The target is a DUF6378 domain-containing protein from an uncultured Caudovirales phage.

Target sequence: MNEPGKKKSILEEAGELVAGPREDDYGPPIDDWKRTAAIWSAILGITITAEQACMCMVGVKISRQVNKPSRDNLVDAAGYLLCIEMIEEVVRNERLSKSV

Starting binder sequence: GLSESEKEFLEKRDELVEAAEKSEGNARFQVLVQLMKLIEDNPEIMQYLLDNPDAVRAAASERAAKTSDPEQKERYESALDFVDAEFEEKKAQ

Backbone model:
Amino acid sequence: MNEPGKKKSILEEAGELVAGPREDDYGPPIDDWKRTAAIWSAILGITITAEQACMCMVGVKISRQVNKPSRDNLVDAAGYLLCIEMIEEVVRNERLSKSV
Amino acid sequence: GLSESEKEFLEKRDELVEAAEKSEGNARFQVLVQLMKLIEDNPEIMQYLLDNPDAVRAAASERAAKTSDPEQKERYESALDFVDAEFEEKKAQ
């Protein structure tokens, strides 16, 4: 039970989900989003990268928040932003390892 | 055969893909958000596609074969190559 007047921020809650239970269940975000992006690319007939797929999900949660406010939308959006940061780091490191 | 819900999903997807093909920038982003909502609202279809990569390839190849626009055809073929590369990494696990 939470103490009165103290609660987790959406950023703290999102960080715990991304770095803990979700990674334990689904592995590193880059691998999960690569698979998702591949499925979406085939469905859409255009190439969507893991970063683009994750960015679109931020848009989905924002759209749903506008329609009906919910803390879960904000936590999810923050979590997707953290995943984007992790994906960008992987992409940057892959690009550097292939230069030269 | 496809169920009625699967046919409805594909029909809506085709409508949104056509809209995305005709849009750029923020308008295209908004259409892509609608497509992602459609996918998220149909998790059983996503799970089926994850379990059946050959079915995913077959559907995308049929779309590429039906288009007469060379630029659109090239985009579909590039997406198929991307899908094949990502699914081959999955199989290697």

All structures and effects on binding described here were computed, not measured.

## Mutant 1: L50W and A79E

The binder received L50W in helix 3 and A79E in helix 5. The starting design had no reliable placement on the target, so neither old residue had assignable contacts.

The modelled interaction got much stronger, and this mutant became the parent sequence. W50 lay against the target's R35 and I39, while E79 found no consistent partner. Tryptophan's broad ring can cover both an isoleucine and an arginine's aliphatic stem, making it the likelier contributor, though it was not tested alone.

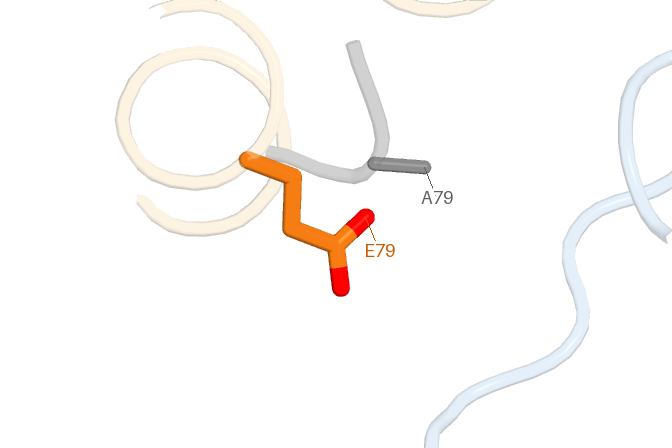
A79E with the old binder overlaid on the new pose, old side chain gray and new orange; target residues, blue in close-ups, are too distant to appear. These views use one predicted model apiece and draw its polar contacts as dashes; some don't hold up in repeat predictions, and the text doesn't count them.

## Mutant 2: I45M and R63M

I45M changed a helix 3 residue touching the target's I43. R63M, in helix 4, removed an arginine that hydrogen-bonded to the target's S41 backbone and contacted S41, G45 and I46.

Predicted binding was reduced. M45 only grazed I43, and M63 kept G45 and I46 but lost S41. Methionine's side chain cannot donate that hydrogen bond, which may have mattered alongside the looser fit at 45.

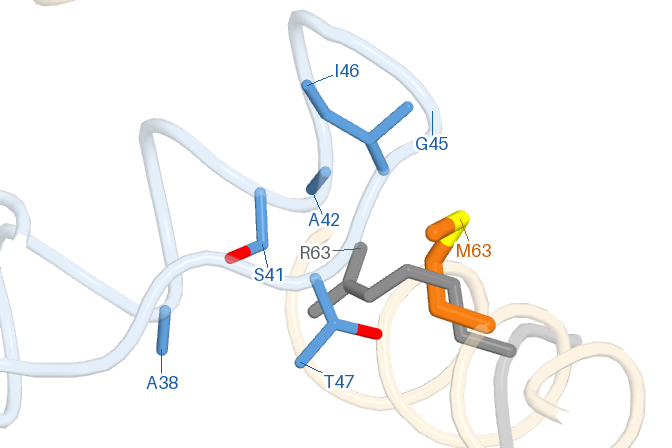
R63M with target residues S41, G45 and I46.

## Mutant 3: F9L and S78A

F9L shrank a helix 1 residue resting on the target's I43, while S78A altered a helix 5 position without lasting target contact.

This mutant was predicted to bind worse. Neither new residue engaged the target, and the binder's M46 lost the target's W40. Leucine may have been too short to replace the ring against I43.

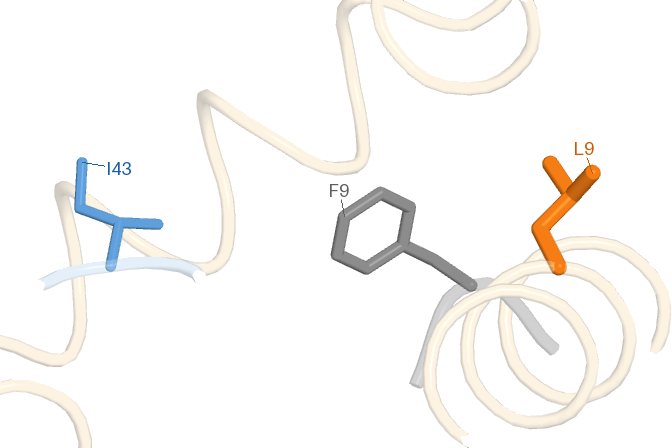
F9L beside the target's I43.

## Mutant 4: F29P and M36V

F29P and M36V both fell in helix 2, where F29 had covered the target's M55 and C56, and M36 had met W40 and C56.

The modelled interaction got weaker. V36 kept methionine's partners and added the target's V60, but P29 made no stable contact. Proline removes the aromatic surface and can disturb a helix, so it was the more plausible cause.

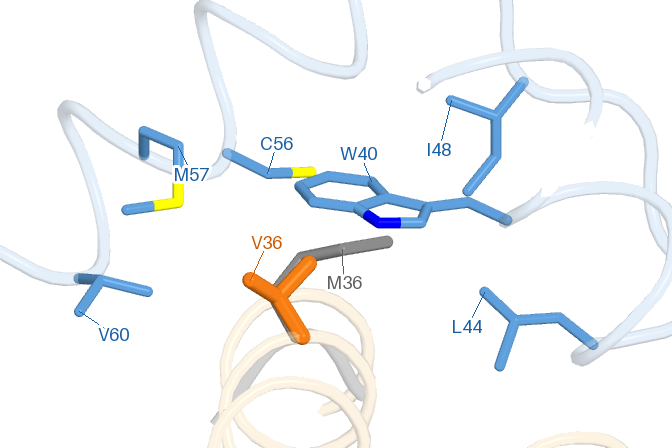
M36V among target residues including W40, C56 and V60.

## Mutant 5: R13S and K37N

R13S removed a helix 1 arginine that hydrogen-bonded to the target's I43 backbone and touched L44. K37N replaced a helix 2 lysine that lay along the target's V60 and hydrogen-bonded to S63.

Predicted binding fell sharply, and the binder could no longer be placed reliably. Both old side chains offered a long nonpolar stem with a polar tip, and the shorter replacements probably lacked that reach.

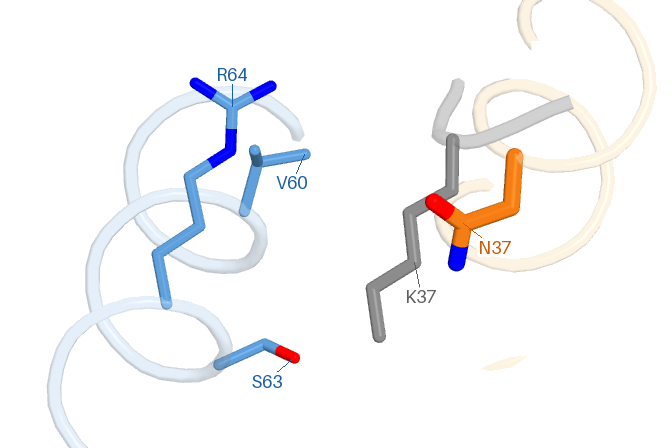
K37N near the target's V60, S63 and R64.

## Mutant 6: E21V and F29V

E21V changed a helix 1 residue bordering the target's I46, and F29V took away the ring over M55 and C56.

The pair was expected to reduce affinity greatly, and no dependable pose emerged. Valine is hydrophobic but short, and perhaps could not span the gap at one or both positions.

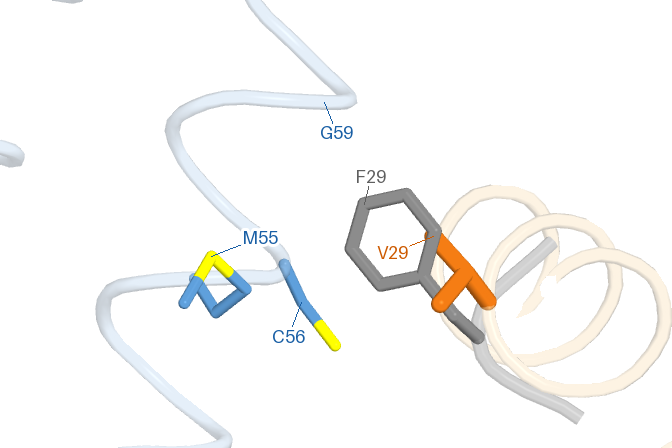
F29V overlaid on the earlier design's pose, with target residues M55, C56 and G59.

## Mutant 7: L35I and I39T

Helix 2 received L35I and I39T. The binder's L35 had touched the target's L44, and its I39 had nestled against W40, I43 and L44.

Binding was predicted to be worse, with the pose uncertain. Threonine's hydroxyl may have suited this greasy patch poorly, although the altered branching at 35 could also have contributed.

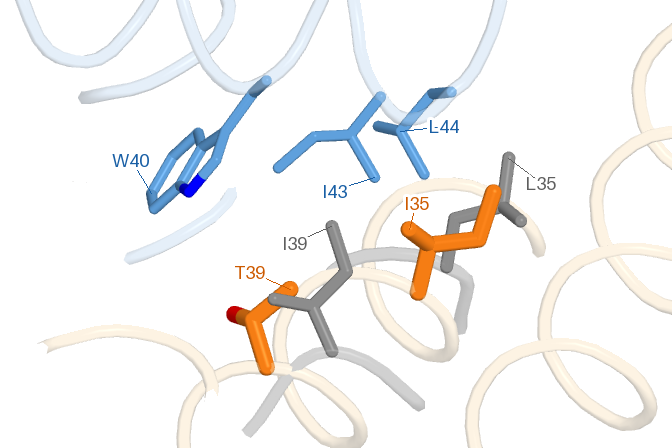
I39T and L35I facing the target's W40, I43 and L44.

## Mutant 8: M36V and Q72E

M36V returned, again replacing the methionine against the target's W40 and C56. With it came Q72E, at a helix 5 position lacking regular target contact.

The modelled interaction got stronger, and both mutations entered the parent sequence. V36 again added V60, while E72 stayed unengaged. Compact valine probably fitted this hydrophobic surface well, which would implicate proline in mutant 4, though an indirect effect of E72 remained possible.

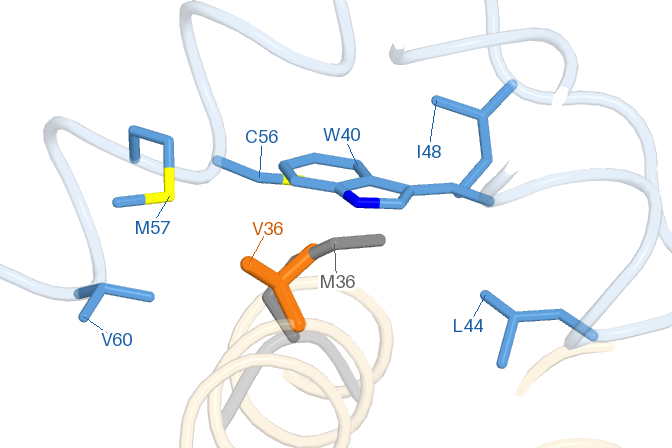
M36V with the target's W40, C56 and V60.

## Mutant 9: A20P and V36S

A20P altered a helix 1 alanine that just brushed the target's I46. V36S replaced the valine against W40, C56 and V60.

This mutant was predicted to bind far worse. P20 made no persistent contact, S36 retained only W40, and the binder's F29 and V33 both lost C56. Small, polar serine likely left the hydrophobic surface poorly covered, and proline may also have distorted helix 1.

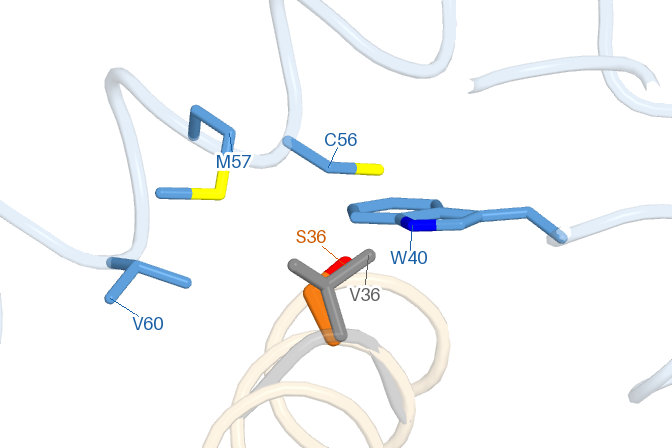
V36S beside target residues W40, C56, M57 and V60.

## Mutant 10: R13W and K90Y

R13W replaced the arginine that touched the target's L44 and hydrogen-bonded to its I43 backbone. K90Y removed a helix 5 lysine close to the target's likewise positive R35.

A large drop in affinity was predicted. W13 touched I43 and L44 without the hydrogen bond, Y90 had no stable partner, and the binder's F9 and I39 both lost I43. Together with mutant 5, this suggested that arginine's bond mattered and bulk could not replace it, though neither mutant isolated position 13.

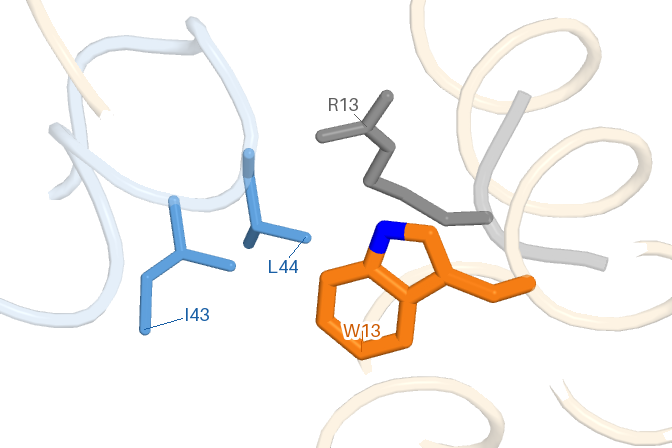
R13W against the target's I43 and L44.

## Mutant 11: F29V and E79M

F29V again removed the ring on the target's M55 and C56. Its partner, E79M, changed a glutamate that by now lightly touched the target's T47 and I48.

The modelled interaction got much weaker, leaving no trustworthy pose. Two mutants sharing F29V had now behaved alike, pointing toward inadequate coverage by valine, although E79M could have contributed.

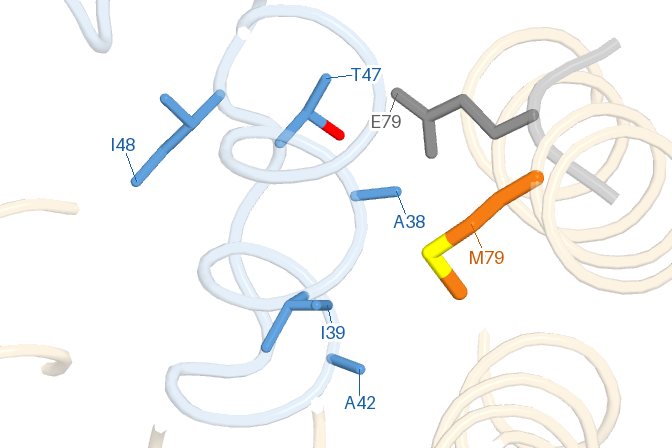
E79M with nearby target residues including T47 and I48.

## Mutant 12: I39V and F82M

I39V trimmed the binder residue facing the target's W40, I43 and L44. F82M replaced a helix 5 ring lying along the target's D31, K34 and R35.

Predicted binding was essentially unchanged, so the parent sequence was kept. V39 gave up I43, M82 touched K34 and A38, and the binder's D41 gained a salt bridge to the target's R64. Both replacements stayed nonpolar, which may explain the tolerance, though gains and losses could have cancelled.

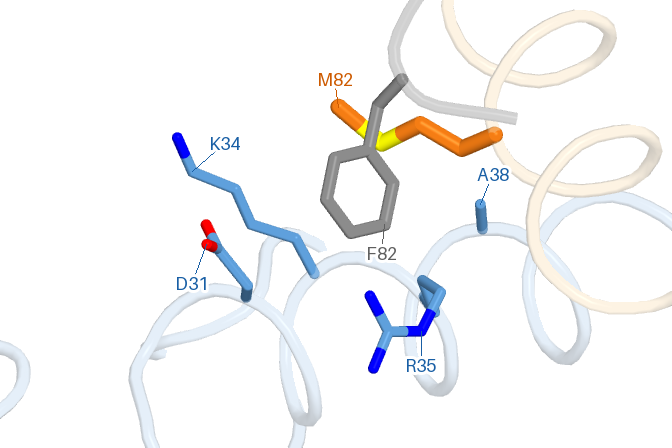
F82M near the target's D31, K34, R35 and A38.

## Mutant 13: V17N and F29M

V17N changed a helix 1 residue touching the target's L44, and F29M replaced the ring over M55 and C56.

The mutant was predicted to bind about as well as the parent sequence and was not adopted. N17 hydrogen-bonded to the L44 backbone, while M29 kept M55 and C56 and reached the target's Q52. Position 29 apparently needed hydrophobic reach, which methionine supplied, more than an aromatic ring.

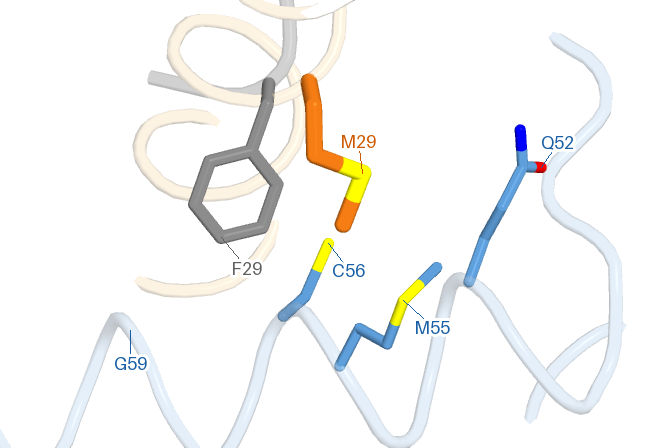
F29M with target residues Q52, M55, C56 and G59.

## Mutant 14: L49Y and R75I

L49Y enlarged a helix 3 residue lying against the target's I39 and I43. R75I changed a helix 5 position with no consistent target partner.

These mutations were expected to enhance affinity, and both joined the parent sequence. Y49 kept leucine's contacts and extended to the target's A42, while I75 remained unengaged. The ring plausibly covered more of this nonpolar helix face, though its effect was not separated from R75I.

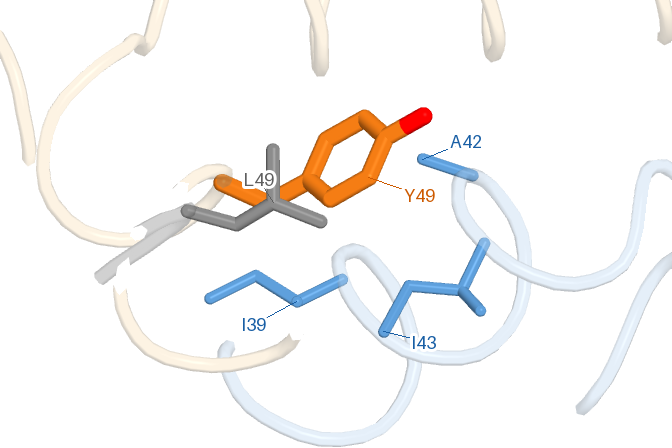
L49Y against the target's I39, A42 and I43.

## Mutant 15: S5K and V33Y

S5K altered a helix 1 position without sustained target contact. V33Y enlarged a helix 2 residue facing the target's C56, G59 and V60.

The modelled interaction held roughly level, and the parent sequence stayed. K5 found no partner, and Y33 touched the same residues as valine, while the binder's V36 lost V60. There seemed to be room for the ring but little to gain.

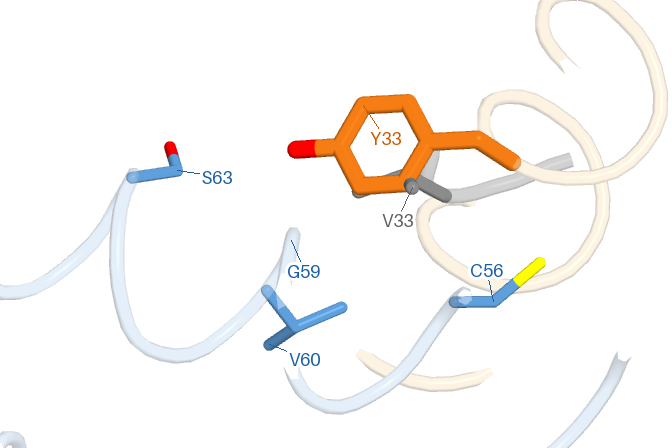
V33Y beside target residues C56, G59, V60 and S63.

## Mutant 16: E40G and E86D

E40G removed a helix 2 side chain touching the target's M57. E86D shortened a helix 5 glutamate that lay against the target's R35 and formed a salt bridge with it.

Predicted binding hardly moved, and neither mutation was kept. G40 lost M57, while D86 preserved the salt bridge without the packing. The charge pairing may have been enough at 86, and the M57 contact appeared dispensable.

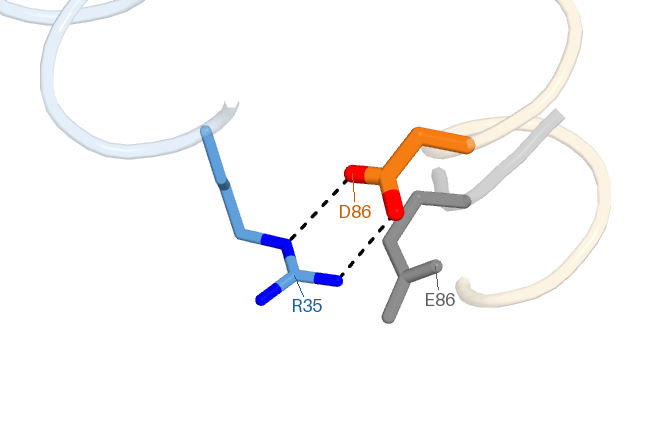
E86D next to the target's R35.

## What the predictions favor

The best design was mutant 14, carrying L50W, A79E, M36V, Q72E, L49Y and R75I. It had a confidently modelled interface and was predicted to bind far better than the start.

Final binder sequence: GLSESEKEFLEKRDELVEAAEKSEGNARFQVLVQLVKLIEDNPEIMQYYWDNPDAVRAAASERAAKTSDPEEKEIYESELDFVDAEFEEKKAQ

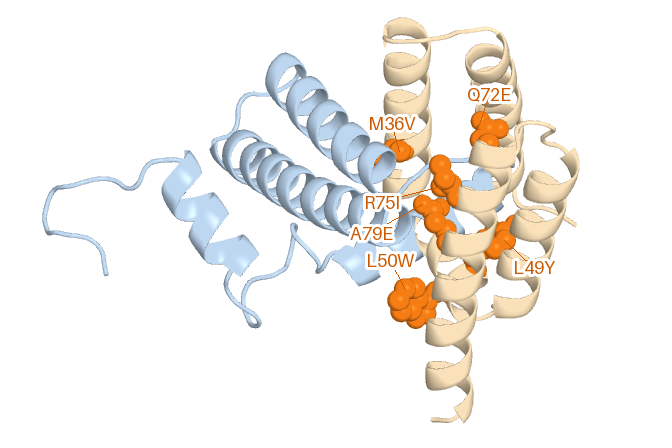
The final complex, with the target pale blue, the binder pale orange and side chains differing from the start as orange spheres.

The predictions favored covering the target's hydrophobic helical surfaces. Around its I39, A42, I43 and L44, that meant aromatic binder residues at 9, 49 and 50 and a nonpolar one at 39. Across the target's W40, M55, C56 and V60, they favored compact valine at binder position 36 and long, hydrophobic phenylalanine or methionine at 29.

Polar contacts complemented this packing: binder R13 and R63 reached the target's backbone at I43 and S41, K37 reached S63, and an acid at 86 paired with R35.

Since mutations came in pairs, individual assignments remained inferences. With that caution, the predictions argued against proline or valine at 29, small polar residues at 36 and 39, and replacing the long hydrogen-bond donors at 13, 37 and 63.